Scientist: The target is a DUF222 domain-containing protein from Curtobacterium.

Target sequence: MTEEHAHHRPEDDAARLGLVVVGEAAALHSGDDASLDASEQNIRETVDDLVDEPLTDRQEEVVERLAAAGGTLTAGLSGALAATTDRSVDDVLGGAARSVVWQQRLSQEREDAGRQQPEHQDDDGRGEG

Starting nanobody sequence: QVQLQESGGGLVQPGGSLRLSCAASGSVSGIIVSGWYRQVPGKERELVATIISDGSTSFADSARGRFTISRGNAKNTVYLQMNNLKPEDTAVYYCWSISLDSLRGWTWGQGTQVTVSS

Structure prediction before any mutation:
Amino acid sequence: MTEEHAHHRPEDDAARLGLVVVGEAAALHSGDDASLDASEQNIRETVDDLVDEPLTDRQEEVVERLAAAGGTLTAGLSGALAATTDRSVDDVLGGAARSVVWQQRLSQEREDAGRQQPEHQDDDGRGEG
Amino acid sequence: QVQLQESGGGLVQPGGSLRLSCAASGSVSGIIVSGWYRQVPGKERELVATIISDGSTSFADSARGRFTISRGNAKNTVYLQMNNLKPEDTAVYYCWSISLDSLRGWTWGQGTQVTVSS
């Protein structure tokens, strides 16, 4: 339990989940059933990677439905925005992905700022080597 | 469709550096996001780095400050520069992308082994 938590940062988890939703929206725009099936399997596997203990069947269903709803809304809004602004869906979905990446960086920067008080920050590069 | 091929893995000593490459082929014009994840056998996958088509990047906390991600001039190759490598970085590294033109959404490569050992 504790050893697996070494890589469990909320902002990294959120970025991973956000990108999964963008991928779902991309698959919805493709219109290809195989792409959508693969994306939805990726949702399940990502959730499995991020939780410490198995979800119940009901909990898994709720999480999967929420991610799929996010993908559906993202696909619809990105299509509408592309059409009304005369931009490609690629550009618009790239913008959605950028929002995910930006939020990850901002969250990490807020966490860094909260930890700046300890003398752990080292700008001279000395470490052991 | 998009196909991804990783290269550049290998054996390196702790503190060393390694540069991974991910070459995309096929219908590459629709790639909107690329990145890397890694997996130690028997453990969960970990997102390592992400690069957006506009050049924006982000990193998992375990990689920040040590790894950088970039795209080649033709934008069909993505690089992961890994510095100050630690034994904990030992894993199979997989390149991935999100694309509209491939009819895939997500695409992953076959992986390249990185081993950090004295």

Colleague: All the structures and outcomes here are computed predictions, not laboratory measurements.

Scientist: Numbering sequentially along each chain, would you expect mutating the binder's leucine 100 to valine to help it engage the target?

Colleague: No, it should hinder engagement. Leu100, in CDR3, rests against the target's Ala26, Val89 and Asp90. The shorter valine only grazes that patch, so reach probably matters. Elsewhere, binder Thr50 and Ile52 lose their packing with target Val101, and binder Arg64 loses its salt bridge to target Asp112.

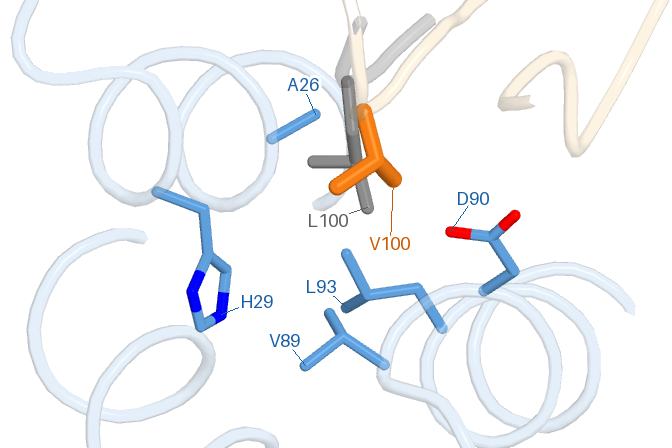
Leucine 100 to valine, with the old side chain gray, the new one orange, and target Ala26, His29, Val89, Asp90 and Leu93 blue. The close-ups each come from a single predicted structure, whose polar contacts are dashed; the description keeps to bonds found in a majority of the models.

Scientist: Is isoleucine 52 to leucine bad news for binding?

Colleague: Yes, predicted binding suffers badly. Ile52, in CDR2, lies against Ala97, Arg98 and Val101 on a target helix, and with leucine no reliable binding pose emerges. The two residues match in size and are both hydrophobic, so the fit may depend on where the side chain branches.

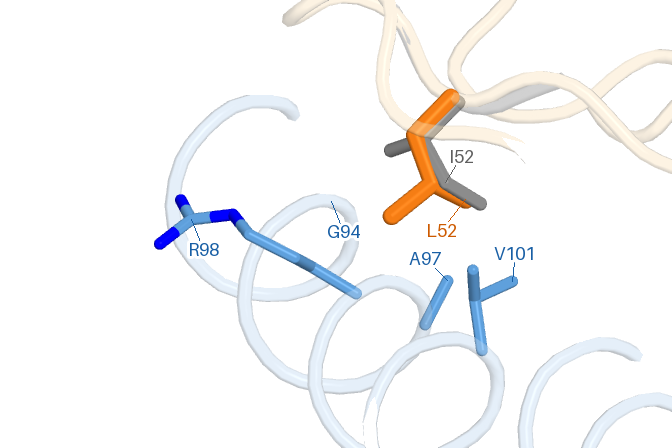
Isoleucine 52 to leucine, overlaid on the earlier pose beside target Gly94, Ala97, Arg98 and Val101.

Scientist: So if I change serine 58 to leucine, does binding go down?

Colleague: Yes, it is predicted to drop sharply. Ser58, also in CDR2, sits against target Val101 and Arg105 and hydrogen bonds to Gln104. The variant cannot be placed with confidence, perhaps because leucine lacks a hydroxyl and crowds the helix.

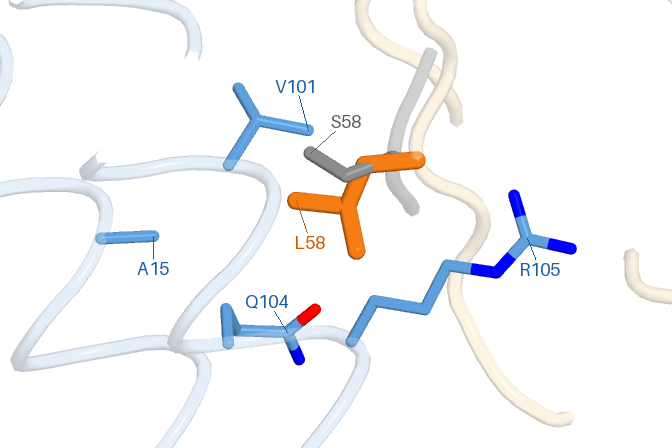
Serine 58 to leucine, with target Val101, Gln104 and Arg105.

Scientist: Would you expect valine 33 to threonine to help?

Colleague: No, it should hinder engagement considerably. Val33, in CDR1, only brushes target Leu19 and Ala97. Threonine hydrogen bonds to the backbone of target Gly94 and leans on Arg98, but the binder shifts. Its Ile32 trades target Asp90 for Gly94, and its Ser58 loses packing with target Val101 and Arg105. The new bond apparently cannot repay the disturbed fit.

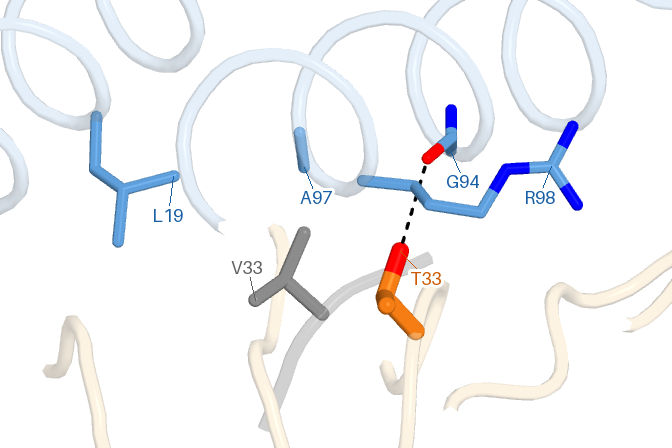
Valine 33 to threonine, with target Leu19, Gly94, Ala97 and Arg98.

Scientist: Is it bad news to combine serine 53 to arginine, isoleucine 98 to alanine and tryptophan 106 to phenylalanine?

Colleague: No, predicted binding is about the same, so we keep the starting design. Ser53, in CDR2, has no lasting contact, while arginine forms a salt bridge with target Asp90. In CDR3, position 98 moves from target Gly23 to Leu19, and position 106 from target Leu19, Val20 and Gly23 to Ala15, Arg16 and Leu19. Gains and losses may cancel in this different pose, but the mutations cannot be judged separately.

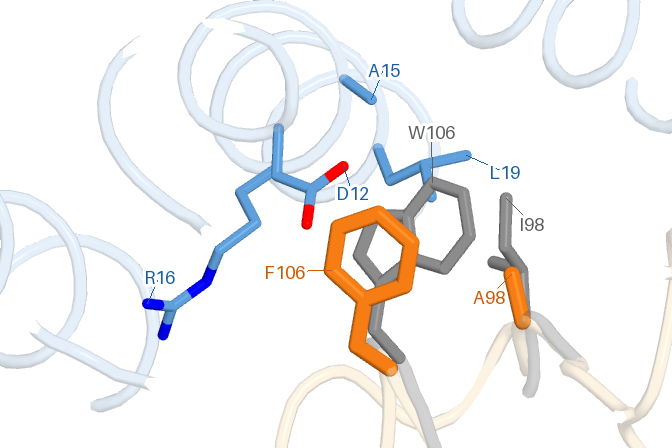
Tryptophan 106 to phenylalanine and isoleucine 98 to alanine, with the old binder overlaid on the new pose near target Ala15, Arg16 and Leu19.

Scientist: If I introduce valine 33 to phenylalanine, aspartate 54 to tyrosine and phenylalanine 59 to serine, does binding go down?

Colleague: Yes, modelled binding falls steeply, and no trustworthy pose remains. In the starting CDR2, Asp54 forms a salt bridge with target Arg98, and the Phe59 backbone hydrogen bonds to target Gln104 and Gln108. Losing that charge could hurt, as could adding a ring at the lightly touching position 33 or removing one at 59.

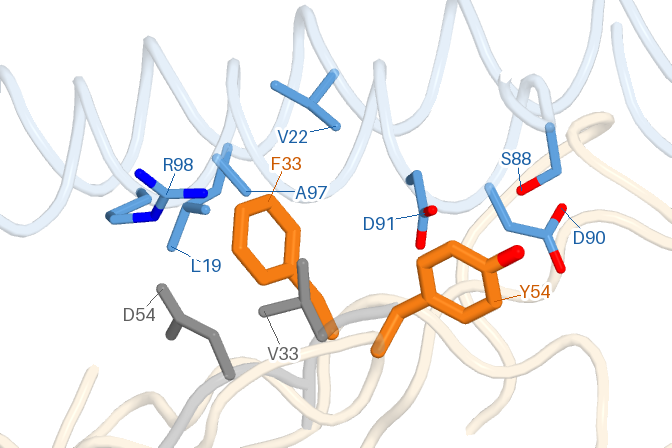
Valine 33 to phenylalanine and aspartate 54 to tyrosine, overlaid on the earlier pose near target Leu19, Asp90, Ala97 and Arg98.

Scientist: Would you expect threonine 57 to histidine to help the binder engage?

Colleague: Yes, it should help, and this variant becomes the best design so far. Both residues at this CDR2 position merely skim target Val101 and Arg105, so their own contacts don't explain the gain. The binder's neighbouring Ser58 now packs against target Gln104, which suggests an indirect effect.

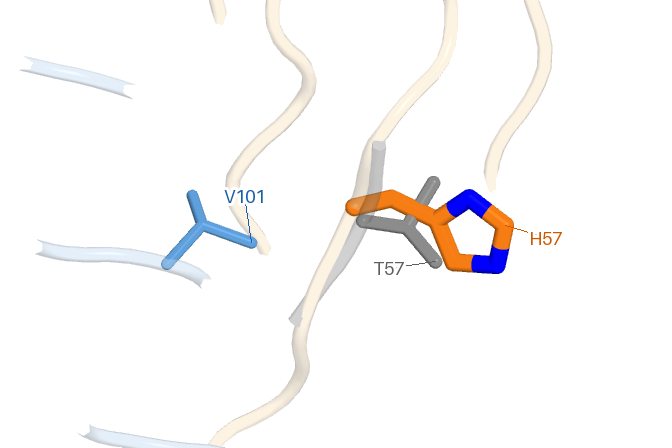
Threonine 57 to histidine, beside target Val101.

Scientist: With His57 carried forward, is valine 33 to tyrosine bad news?

Colleague: Yes, binding is expected to suffer greatly. Valine makes only glancing contact with target Leu19 and Ala97, yet tyrosine leaves the binder without a convincing pose. Given the threonine variant too, this spot seems to prefer something both small and nonpolar.

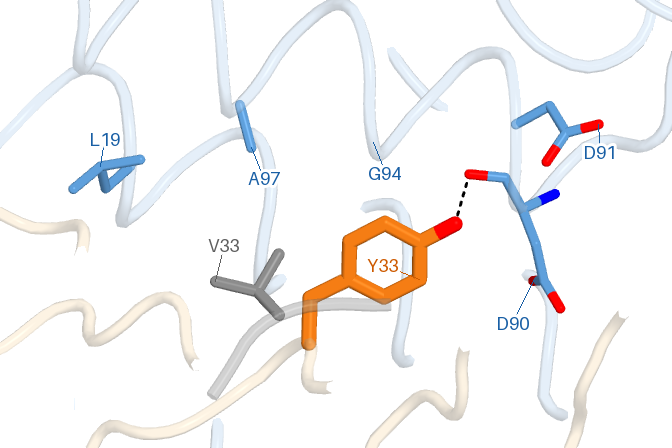
Valine 33 to tyrosine, with target Leu19, Asp90, Gly94 and Ala97.

Scientist: If I change serine 58 to threonine, does binding go down?

Colleague: Yes, it drops in the prediction. Threonine still nestles against target Val101, Gln104 and Arg105, but its hydrogen bond goes to Gln108 instead of Gln104. The extra methyl group may spoil a close fit, consistent with the heavier penalty for bulkier leucine.

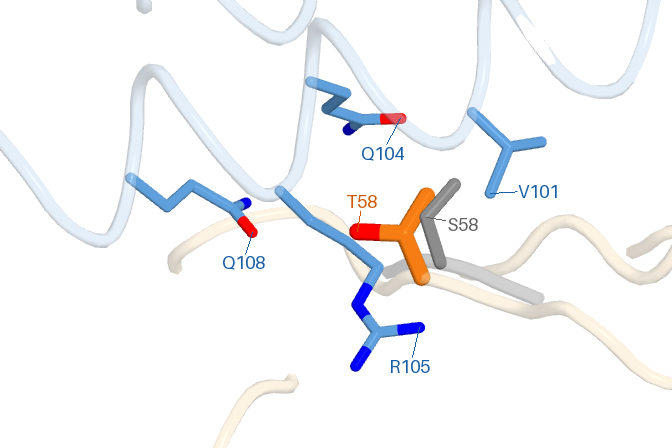
Serine 58 to threonine, with target Val101, Gln104, Arg105 and Gln108.

Scientist: Would histidine 57 to threonine, serine 58 to asparagine and leucine 103 to proline help together?

Colleague: No, they should hinder engagement severely, and the complex has no dependable arrangement. The variant undoes the gain at 57 and replaces the serine that bonds to target Gln104. Proline also restricts the CDR3 backbone where Leu103 hydrogen bonds to target Ser35. Any of these could contribute.

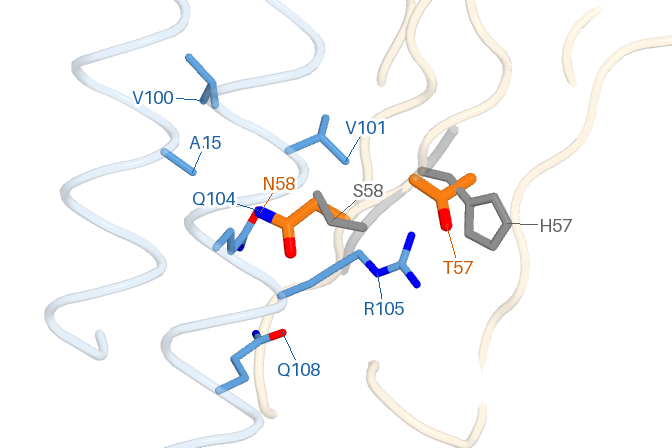
Serine 58 to asparagine and histidine 57 to threonine, overlaid on the earlier pose near target Val101, Gln104, Arg105 and Gln108.

Scientist: What about isoleucine 98 to leucine, arginine 104 to proline and tryptophan 106 to phenylalanine: bad news for binding?

Colleague: Yes, computed binding is far weaker. In the best design so far, Ile98 covers target Gly23, the Arg104 backbone bonds to target Ser35, and Trp106 lies on target Leu19 and Gly23. In the variant's shifted pose, Leu98 hardly reaches target Leu19, and Pro104 and Phe106 hold no stable contact. Binder Leu103 also loses its bond to target Ser35, and binder Ser58 its packing with target Gln104 and Arg105. CDR3 seems to loosen, though no single mutation can be blamed.

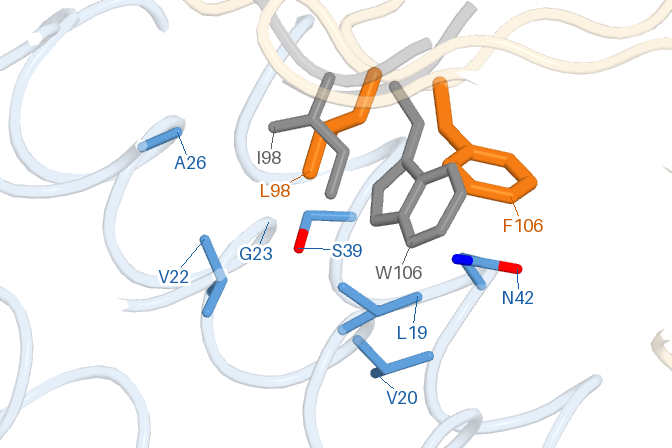
Tryptophan 106 to phenylalanine and isoleucine 98 to leucine, with target Leu19, Val20, Gly23 and Asn42.

Scientist: If I introduce histidine 57 to threonine, serine 58 to threonine and tryptophan 106 to phenylalanine, does binding go down?

Colleague: Yes, a large drop is predicted, with no credible pose. Threonine is already the poorer choice at 57 and at 58 separately, both near target Val101. The smaller ring at 106 may also cover target Leu19 and Gly23 less well, but its share is unclear.

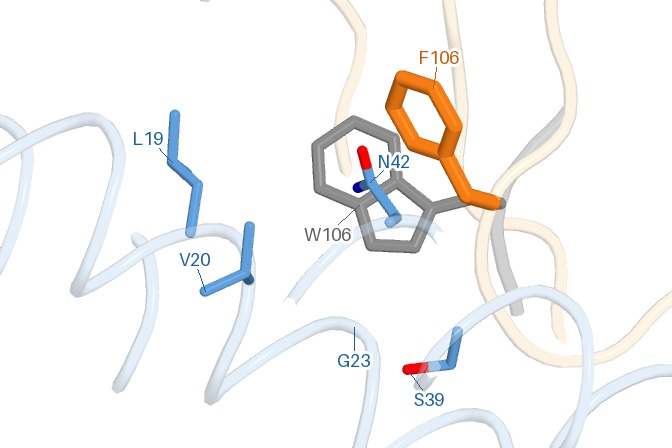
Tryptophan 106 to phenylalanine, overlaid on the earlier pose near target Leu19, Val20, Gly23 and Asn42.

Scientist: Would you expect tryptophan 106 to glutamine, on its own, to help?

Colleague: No, it should hinder engagement. The binder docks differently, and glutamine keeps tryptophan's contact with target Leu19 but not Gly23. A flexible polar side chain probably covers this nonpolar helix face less well than a broad ring.

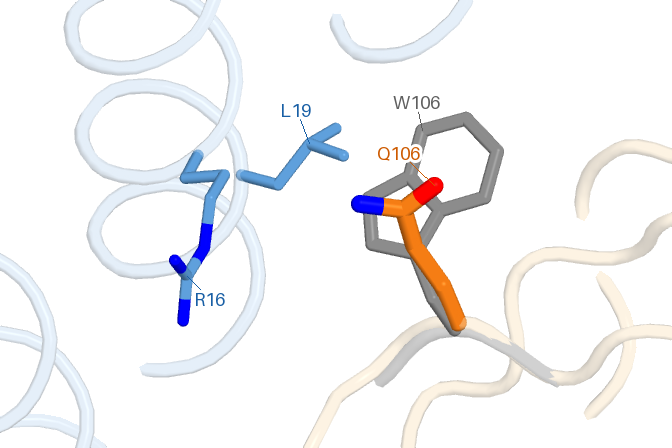
Tryptophan 106 to glutamine, with the old binder overlaid on the new pose beside target Arg16 and Leu19.

Scientist: Is isoleucine 98 to aspartate bad news?

Colleague: Yes, predicted binding suffers heavily. Isoleucine lies over target Gly23, whereas aspartate leaves the binder's placement uncertain. Burying a charge against that nonpolar surface is a likely cost.

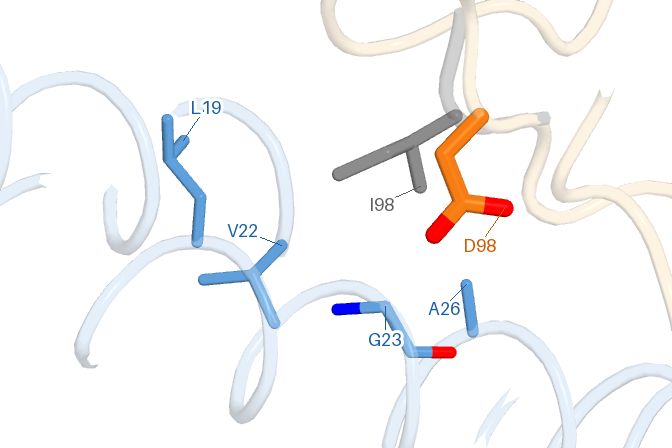
Isoleucine 98 to aspartate, overlaid on the earlier pose near target Leu19, Val22, Gly23 and Ala26.

Scientist: If I introduce histidine 57 to phenylalanine, phenylalanine 59 to leucine and leucine 103 to glutamine, does binding go down?

Colleague: No, it is predicted to go up, making this the best design so far. Where His57 only skims the target, Phe57 makes a backbone hydrogen bond to target Arg105. Leu59 keeps the backbone bond to target Gln108 but not Gln104. Gln103 gives up the bond to target Ser35 and finds no steady partner. The new side chains may seat the CDR2 backbone better, but none can take individual credit.

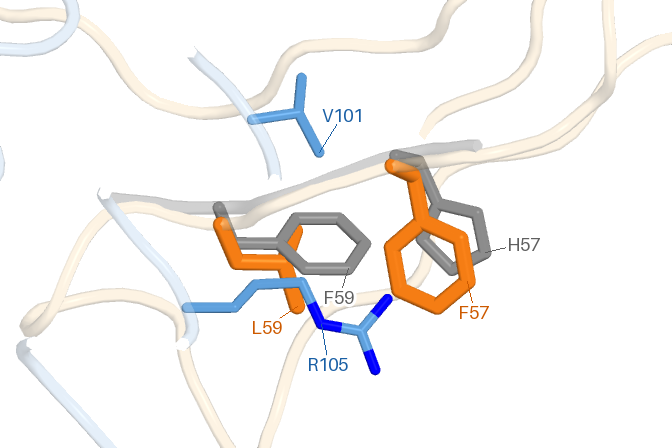
Phenylalanine 59 to leucine and histidine 57 to phenylalanine, with target Val101 and Arg105.

Scientist: Which design is best overall?

Colleague: That one, which differs from the start by threonine 57 to phenylalanine, phenylalanine 59 to leucine and leucine 103 to glutamine. It is predicted to bind better than the starting design, with moderate confidence in its interface.

Final sequence: QVQLQESGGGLVQPGGSLRLSCAASGSVSGIIVSGWYRQVPGKERELVATIISDGSFSLADSARGRFTISRGNAKNTVYLQMNNLKPEDTAVYYCWSISLDSQRGWTWGQGTQVTVSS

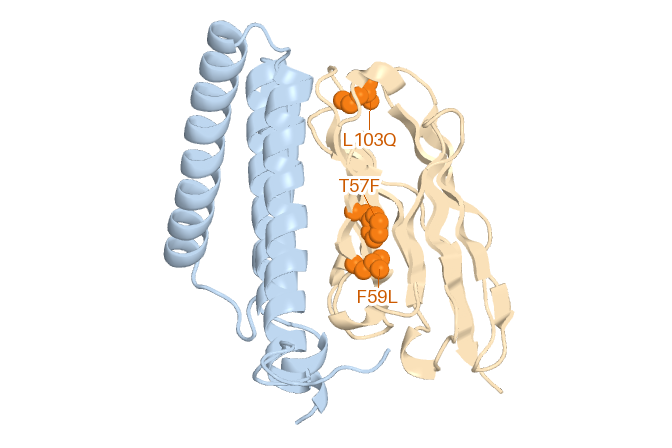
The whole final complex, with the target pale blue, the binder pale orange and the side chains that differ from the start as orange spheres.

Scientist: So what does this target want from a binder?

Colleague: The predictions favor closely fitted hydrophobic side chains on its helices. In the binder, that means Ile52 against target Ala97, Arg98 and Val101, Ile98 over target Gly23, a broad Trp106 on target Leu19, and Leu100 reaching target Ala26 and Val89. They also favor a small, nonpolar Val33 and a compact Ser58 bonding to target Gln104.

The modelled salt bridges pair binder Arg45 with target Glu45 and Asp49, binder Asp54 with target Arg98, binder Asp61 with target Arg9, and binder Arg64 with target Asp112, though no variant isolates their value.

Both predicted gains involve an aromatic residue at binder position 57, while 59 and 103 accept change in combination with it. The predictions disfavor bulk or polarity at 33, different branching at 52, larger residues at 58, a negative charge at 98, a shorter side chain at 100, and trading the ring at 106 for a polar chain.